The target is a NUDIX hydrolase from Desulfobotulus. The site spans a hydrophobic patch on its strands and C-terminal helix, the loop after that helix, and a rim of mostly acidic side chains. The binder is an antibody Fv. All structures and binding effects described here are computed predictions, not experimental measurements.

Target sequence: MTEKTAYPIPAVGAVVFHENKVLLVKRGKAPAAGYWAIPGGKMRLGEGYGEAAEREIFEETGIRIRAGEVVWVMDLVEKDDQGRIIWHYLIVDVLGHYLEGEPRAGDDAREAAWISEEELENLCVSPDTLKMLAEVFGFGISV

Starting binder: VH: EVQLVESGGGLVQPGGSLRLSCAASGFEIDYAPMSWVRQAPGKGLEWVSLILLESKIFYADSVKGRFIISRDNSKNTLYLQMNSLRAEDTAVYYCARVNFLQYFEVWGQGTTVTVSS VL: DIQLTQSPSFLSASVGDRVTITCRASQGIDDKLAWYQQKPGKAPKLLIYGASNLHSGVPSRFSGSGSGTEFKLTISSLQPEDFATYYCQQNLSPRSITFGQGTRLEIK

This is the structural model for those sequences.
Amino acid sequence: MTEKTAYPIPAVGAVVFHENKVLLVKRGKAPAAGYWAIPGGKMRLGEGYGEAAEREIFEETGIRIRAGEVVWVMDLVEKDDQGRIIWHYLIVDVLGHYLEGEPRAGDDAREAAWISEEELENLCVSPDTLKMLAEVFGFGISV
Amino acid sequence: EVQLVESGGGLVQPGGSLRLSCAASGFEIDYAPMSWVRQAPGKGLEWVSLILLESKIFYADSVKGRFIISRDNSKNTLYLQMNSLRAEDTAVYYCARVNFLQYFEVWGQGTTVTVSS
Amino acid sequence: DIQLTQSPSFLSASVGDRVTITCRASQGIDDKLAWYQQKPGKAPKLLIYGASNLHSGVPSRFSGSGSGTEFKLTISSLQPEDFATYYCQQNLSPRSITFGQGTRLEIK
Repeated sequence: MTEKTAYPIPAVGAVVFHENKVLLVKRGKAPAAGYWAIPGGKMRLGEGYGEAAEREIFEETGIRIRAGEVVWVMDLVEKDDQGRIIWHYLIVDVLGHYLEGEPRAGDDAREAAWISEEELENLCVSPDTLKMLAEVFGFGISV
Repeated sequence: EVQLVESGGGLVQPGGSLRLSCAASGFEIDYAPMSWVRQAPGKGLEWVSLILLESKIFYADSVKGRFIISRDNSKNTLYLQMNSLRAEDTAVYYCARVNFLQYFEVWGQGTTVTVSS
Repeated sequence: DIQLTQSPSFLSASVGDRVTITCRASQGIDDKLAWYQQKPGKAPKLLIYGASNLHSGVPSRFSGSGSGTEFKLTISSLQPEDFATYYCQQNLSPRSITFGQGTRLEIK
């Protein structure tokens, strides 16, 4: 959970394809428990965003990747009912080149799996993830 | 410096085949989205095909089933195999490097394909 | 497919004029629009991306605006080297990419 800071908090995600499926994780905790999204998390002090993506994907899924190009950048800002900023994440999503491993859930994720385009239609996937997959990769239906 | 050089254009009869090549330099072709765009004489630009990743390939409806985009990483070269050519395929064919948001950042000089009896 | 219609198709103007070219999409495309300049016998060149962002190396007299279904390219003070054909291009999805029919700009 984000503590109040004077600065945005940097985070990363990775889009990983293998055999025409995308690596997604199912969140195990509220508020979005049960939603599927690309894996990722906060950067550590002194860590490059590629290093962070490689570490987070392995911790959450057991999959080893090589971080590639940035494919999406977003600001996730939440405000209270008075319009004051509660937290601000700057999220950098990279293309992750699959190296090895089979998905297994770790850390905060309840499930990790390779998800086909067809399976996306039948899963509760975060709107931000659906939008990015459709617009950048033509994977699934744009929201 | 990033450069793209197309080749392989020429005169071909309807129903024939032709393979275009696009030699890339200044970057590795296997990690960049790449596209073919064509322009018939006196006409506008028409997108032909896009390769994002090894298995994420898209085609315009007008060429689907007849054209095949591919790349050879060892030669740093993009290809367009054109089969069952028709007169309406007559155009200058441009090779382009595309970013992941599908903006056409770098273009080659084009190679001309003429389909005529 | 998303059709893009440019207006006007042909435009003649004098050096120093302010010129505006419109691109209209057949459905909403958010800000997923780019503009290209093509001079005779040359490949197209990217001018504007994301509807309003000036690509590196493009003169500041070029600007873009719009969202949804209506977009504009503006040249604030036309120069002799701006004689060209201009194309808009939508990129809502990599499944289907389309260009406008083009606007030919001639300098008087």

Heavy- and light-chain residues carry the prefixes H: and L: and are numbered sequentially along each chain; unprefixed residues belong to the target. Initially, CDR-H2 and CDR-H3 cover Phe17, Val71, Val136 and Phe137, while salt bridges reach Glu117, Lys131 and Glu135.

## Round 1

Against the starting design, H:Ile29→Leu/H:Lys56→Arg is predicted to give a far better binder, and becomes the running best. In CDR-H2, arginine keeps lysine's salt bridge to Glu117, adds hydrogen bonds to Asn20 and the Phe137 and Gly138 backbone, and rests against Phe139. Its guanidinium can serve several acceptors at once, which probably explains the gain, since neither side chain at H:29 holds a target contact.

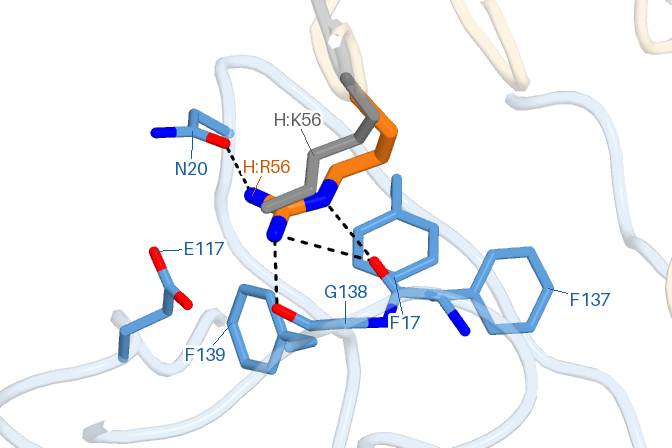
H:Lys56→Arg beside Asn20, Glu117 and Phe137 to Phe139, with the old side chain gray, the new one orange and target residues blue. The close-ups each come from a single predicted structure, whose polar contacts are dashed; the discussion ignores those that don't recur across predictions.

## Round 2

H:Leu52→Ile/H:Gln102→His strengthens the predicted association and is carried forward. Isoleucine meets Phe137 as leucine did. In CDR-H3, histidine retains glutamine's hydrogen bond to the Val136 backbone, adds one to the Glu135 backbone and lies against Val136, which L:Pro94 stops touching. The ring plausibly suits this helix end, although its effect is not isolated.

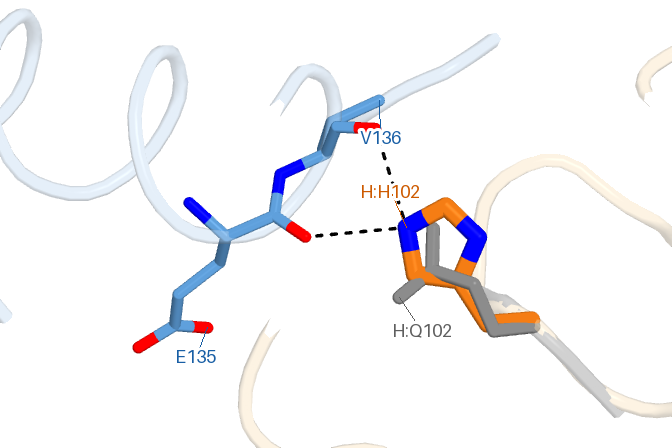
H:Gln102→His beside Glu135 and Val136.

## Round 3

The binder with H:Phe58→Gln/L:Pro94→Gln is expected to bind far less avidly than the running best. Both original rings cover Phe137 and Gly138, and the proline also touches Glu135. The variant cannot be placed reliably, so its contacts are unknown; flexible, polar glutamines presumably cover this surface poorly.

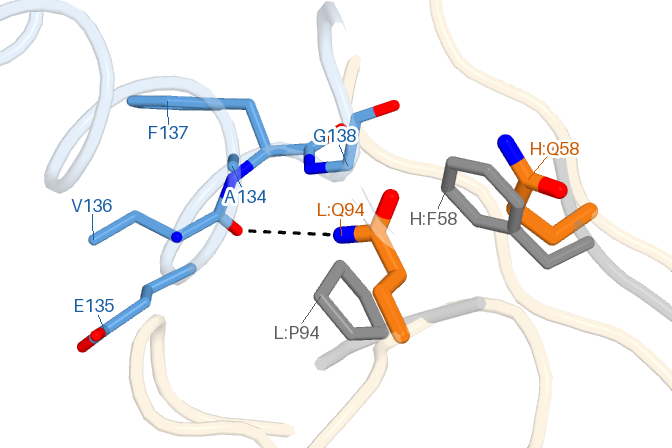
L:Pro94→Gln and H:Phe58→Gln near Ala134 to Gly138.

## Round 4

With H:Phe100→Asn/L:Asp30→Lys, predicted binding worsens sharply. The CDR-H3 phenylalanine spans Glu69, Val71, Leu95, Val136 and Phe137, whereas asparagine only touches Val71 and hydrogen-bonds to the Val70 backbone. Lysine turns a repulsion with Glu135 into a salt bridge, but L:Arg95 loses a backbone bond to Gly140. Lost hydrophobic coverage probably outweighs the better charge match.

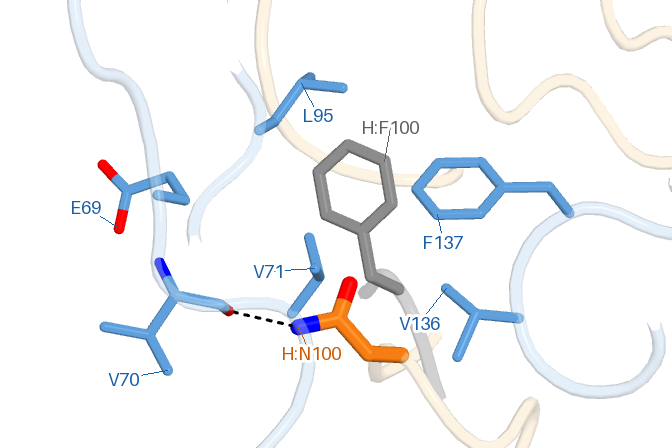
H:Phe100→Asn among Glu69, Val71, Leu95, Val136 and Phe137.

## Round 5

The L:Leu92→Met/L:Pro94→Arg variant performs far worse than the running best in the model. Methionine gives up leucine's marginal contact with Glu135. Arginine hydrogen-bonds to the Glu135 backbone and touches Val136, but abandons proline's contact with Phe137. H:Arg56 and L:Arg95 also lose backbone bonds, suggesting that proline helps hold CDR-L3 and its neighbors in position.

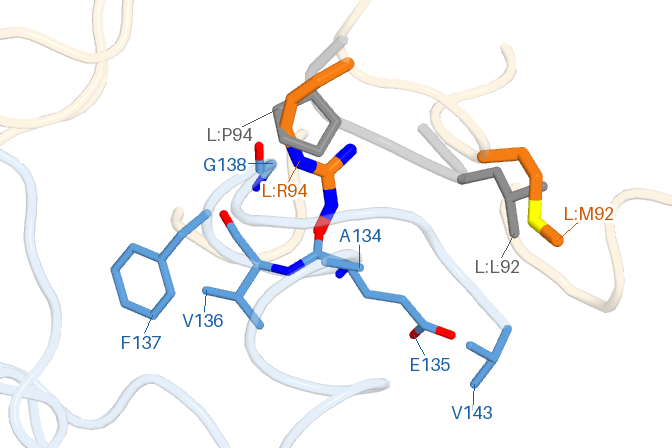
L:Pro94→Arg and L:Leu92→Met near Ala134 to Gly138.

## Round 6

H:Leu53→Lys/L:Leu92→Ile appears to disfavor predicted binding strongly, and no dependable binding geometry emerges. L:Leu92 only grazes Glu135, whereas H:Leu53 sits among Phe17, Leu95 and Phe137. Burying a charge in that nonpolar group is the likelier cause.

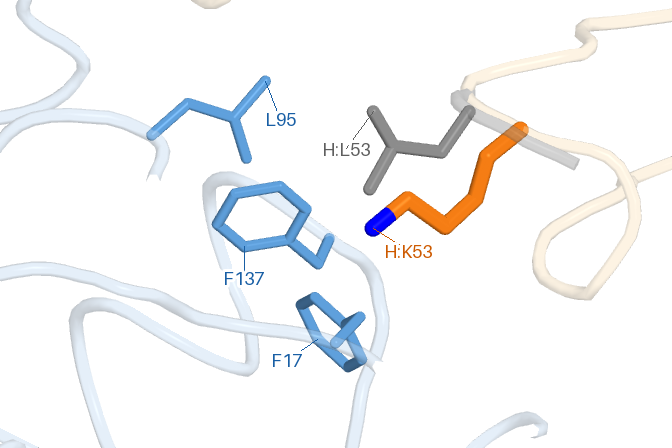
H:Leu53→Lys, overlaid on the earlier design's pose, near Phe17, Leu95 and Phe137.

## Round 7

Against the running best, H:Arg56→Leu/H:Phe100→Leu is predicted to leave a poorer binder. H:Leu56 finds Phe17 and Phe137 but cannot reproduce arginine's salt bridge or hydrogen bonds. H:Leu100 retains only Glu69 from the phenylalanine's footprint, and H:Leu53 loses Phe137. Either replacement could account for the decline.

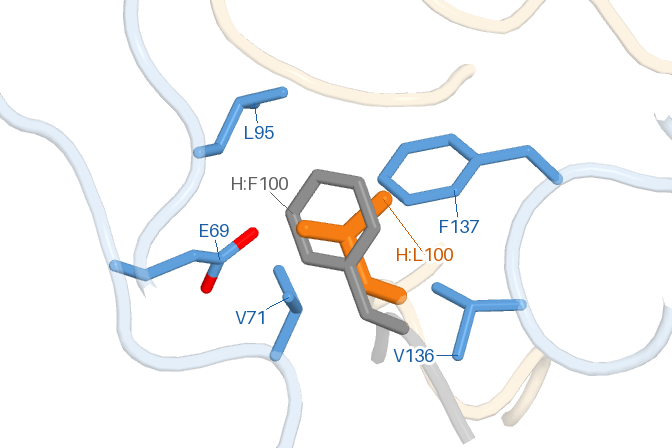
H:Phe100→Leu among Glu69, Val71, Leu95, Val136 and Phe137.

## Round 8

H:Tyr31→Pro/L:Leu92→Met leaves the predicted association about the same, and the running best stands. In CDR-H1, proline keeps tyrosine's contact with His97 but loses its hydrogen bond and packing with Arg66, which therefore seem dispensable. Methionine brushes Glu135 as leucine did; its tolerance here points to L:Pro94→Arg as the main problem in round 5.

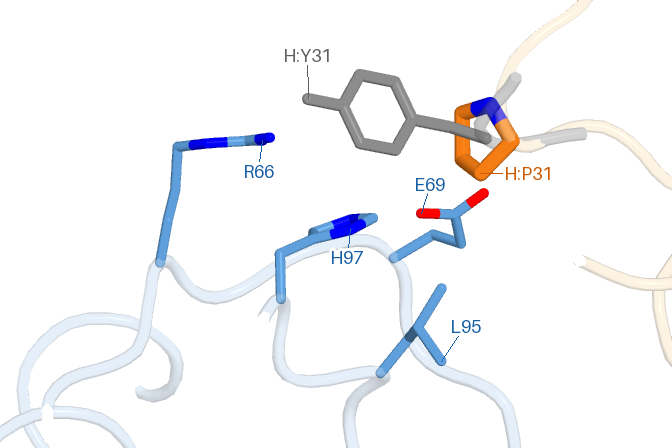
H:Tyr31→Pro near Arg66 and His97.

## Round 9

The binder with H:Ile52→Ser/H:Phe100→Ile is expected to bind less avidly than the running best. Serine gives up Phe137 and just reaches Val136, while H:Ile100 keeps only Val71. H:Glu54 gains contacts with Leu95 and His97, but H:Leu53 loses Phe17. Both smaller side chains probably leave the hydrophobic patch underfilled.

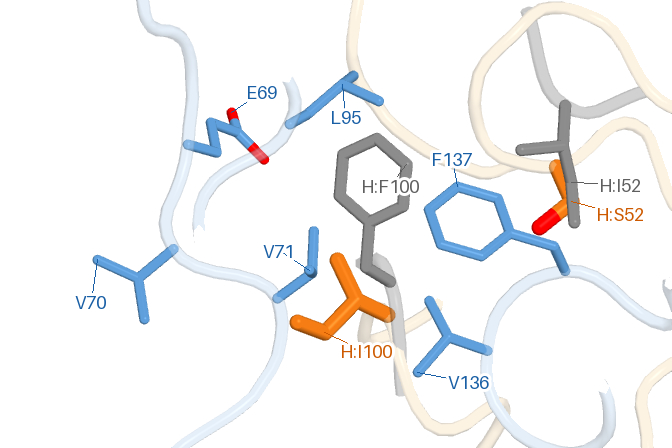
H:Phe100→Ile and H:Ile52→Ser near Val71, Leu95, Val136 and Phe137.

## Round 10

With H:Leu101→Thr/L:Ser93→Arg, predicted binding holds roughly steady, and the pair is not retained. Threonine drops leucine's faint contact with Val71, while arginine leans on Glu135, which serine only skimmed, without forming a salt bridge. L:Asp30 pairs with Lys131 and L:Arg95 bonds to the Val143 backbone. Both replaced positions seem peripheral, though opposing effects could cancel.

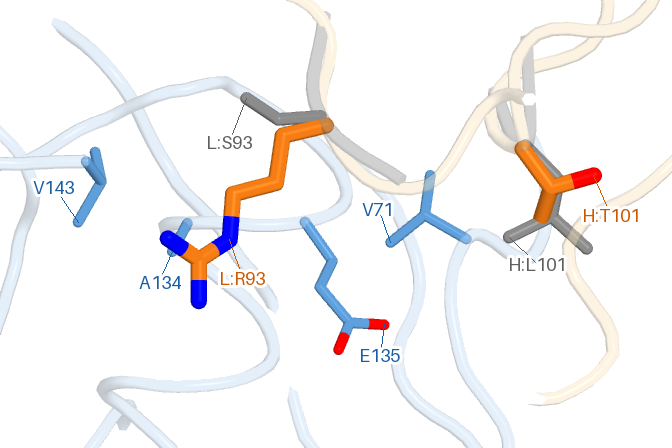
L:Ser93→Arg and H:Leu101→Thr near Val71, Ala134 and Glu135.

## Round 11

The H:Arg97→Phe/H:Phe100→Met variant is modelled as performing worse than the running best. H:Phe97 forfeits arginine's salt bridge to Glu69 and makes no lasting contact in exchange. Methionine reaches Glu69, Val71 and Phe137 but misses Leu95 and Val136. The lost charge pair and the narrower side chain may both contribute.

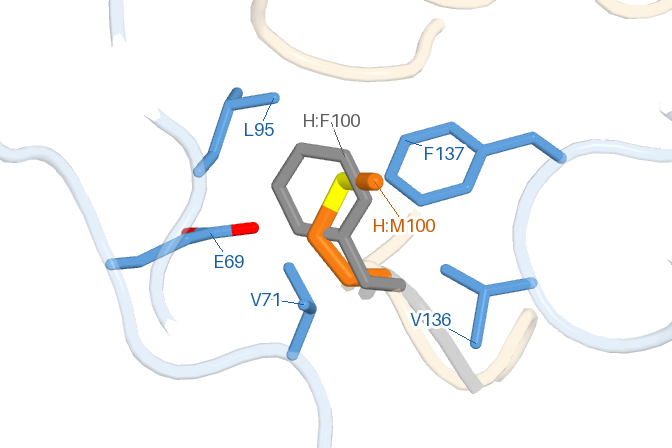
H:Phe100→Met among Glu69, Val71, Leu95, Val136 and Phe137.

## Round 12

H:Ser55→Val/H:Phe100→Leu appears to disfavor computed binding. Valine touches Asn20 just as serine did, whereas leucine holds Val71 and Val136 but loses Glu69, Leu95 and Phe137. With little change at H:55, the missing aromatic ring is the more likely cause, consistent with the earlier replacements at H:100.

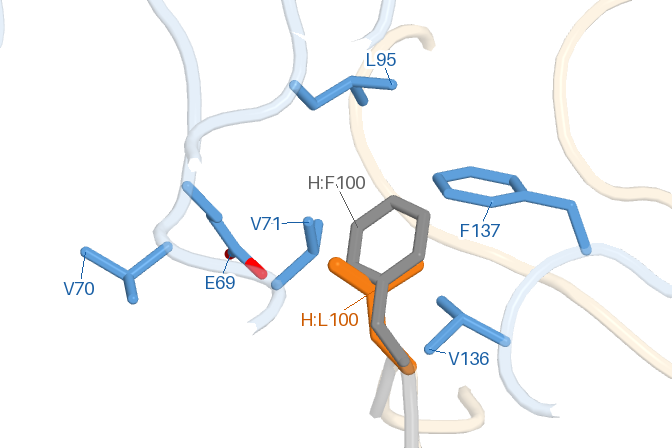
H:Phe100→Leu near Glu69 to Val71, Leu95, Val136 and Phe137.

## Round 13

Against the running best, H:Tyr31→Trp/H:Leu53→Arg is predicted to give a far poorer binder, with no trustworthy pose. Tyrosine had contacted Arg66 and His97, and leucine the nonpolar group around Phe17. As in round 6, a positive charge at H:53 is suspect, although tryptophan's bulk cannot be excluded.

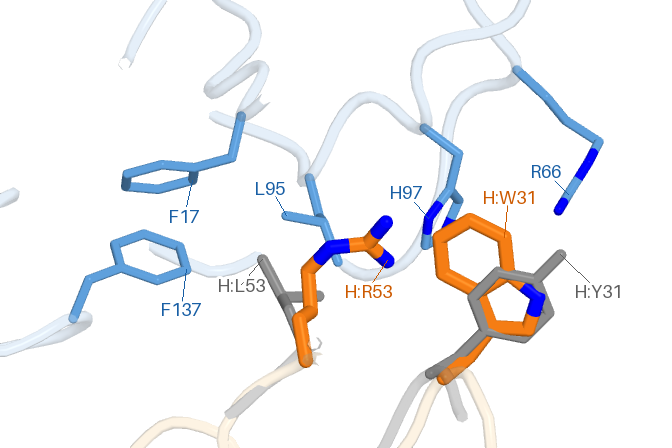
H:Leu53→Arg and H:Tyr31→Trp, overlaid on the earlier design's pose, near Phe17, Arg66, Leu95, His97 and Phe137.

## Round 14

H:Ser55→Asn/H:Arg56→Asp greatly weakens the predicted association. Asparagine adds a hydrogen bond to serine's contact with Asn20, but aspartate merely touches Phe137, and H:His102 loses its bond to Glu135. Arginine's polar network disappears, probably because a short acid can neither pair with Glu117 nor donate to backbone carbonyls.

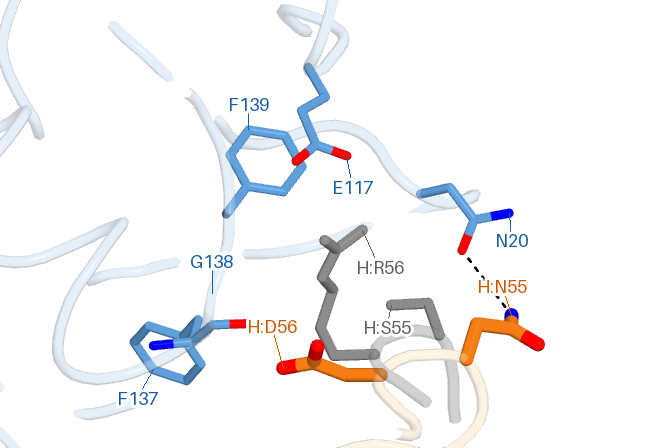
H:Arg56→Asp and H:Ser55→Asn near Asn20, Glu117 and Phe137 to Phe139.

## Round 15

The binder with H:Leu53→Ile/L:Lys32→Arg is expected to bind more avidly and becomes the running best. Isoleucine keeps Phe17 but releases Leu95 and Phe137, and the CDR-L1 arginine preserves lysine's salt bridge to Glu135. Elsewhere, H:Arg56 gains packing with Phe137, H:Leu101 with Trp72, and L:Asp30 pairs with Lys131, while H:Tyr31 loses His97 and H:His102 its bond to Glu135. These mixed shifts do not clearly explain the gain.

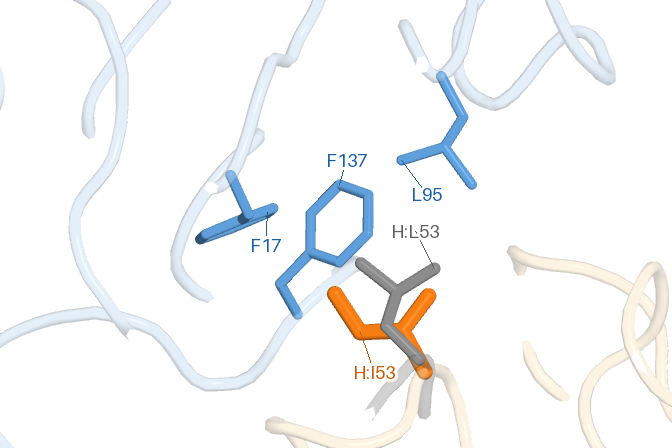
H:Leu53→Ile near Phe17, Leu95 and Phe137.

## Round 16

With H:Ile53→Trp/H:Arg56→Gly, predicted binding worsens sharply. Tryptophan extends from Phe17 to Phe137 and Phe139, and H:Ser55 gains a hydrogen bond to Asn20. Glycine, however, loses all of arginine's contacts, including the Glu117 salt bridge and the backbone bonds. Extra aromatic packing apparently cannot substitute for them.

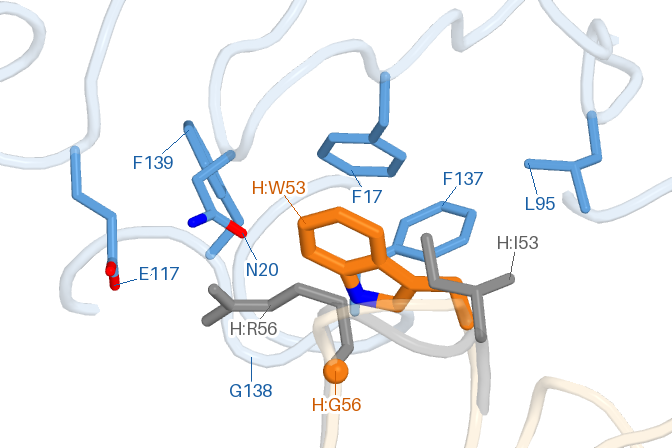
H:Ile53→Trp and H:Arg56→Gly near Phe17, Glu117 and Phe137 to Phe139.

## Final design and target preferences

The best design overall comes from round 15 and carries H:Ile29→Leu/H:Leu52→Ile/H:Leu53→Ile/H:Lys56→Arg/H:Gln102→His/L:Lys32→Arg. It is predicted to bind far better than the start, with a confidently modelled interface.

Final binder: VH: EVQLVESGGGLVQPGGSLRLSCAASGFELDYAPMSWVRQAPGKGLEWVSLIIIESRIFYADSVKGRFIISRDNSKNTLYLQMNSLRAEDTAVYYCARVNFLHYFEVWGQGTTVTVSS VL: DIQLTQSPSFLSASVGDRVTITCRASQGIDDRLAWYQQKPGKAPKLLIYGASNLHSGVPSRFSGSGSGTEFKLTISSLQPEDFATYYCQQNLSPRSITFGQGTRLEIK

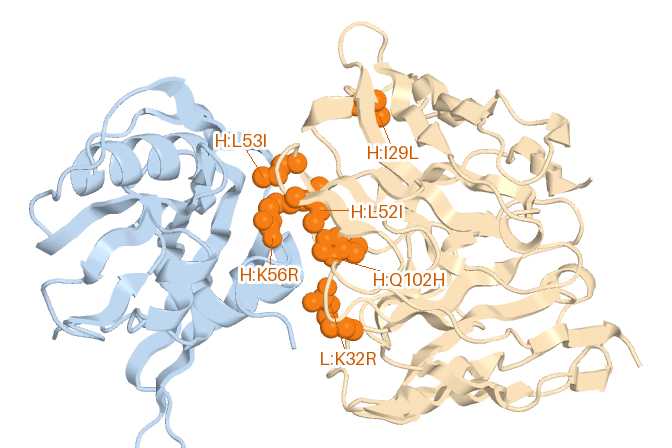
The final complex, with the target pale blue, the binder pale orange and side chains that differ from the start as orange spheres.

The predictions favor close nonpolar coverage of Phe137 and its surroundings: phenylalanine at H:100 across Val71, Leu95 and Val136, isoleucine at H:52 and H:53, and the rings of H:Phe58 and L:Pro94 over Phe137 and Gly138. Around this core they favor hydrogen-bond donors and positive charge. H:Arg56 links Glu117 to the Phe137 and Gly138 backbone, H:His102 meets the Val136 backbone, and L:Arg32 and L:Arg95 pair with Glu135 and Glu117. H:31, H:101, L:92 and L:93 appear more permissive.

Because replacements come in pairs, individual contributions remain inferences. Even so, the predictions consistently argue against a smaller, nonaromatic residue at H:100, a positive charge at H:53, polar replacements for L:Pro94, and giving up the arginine at H:56.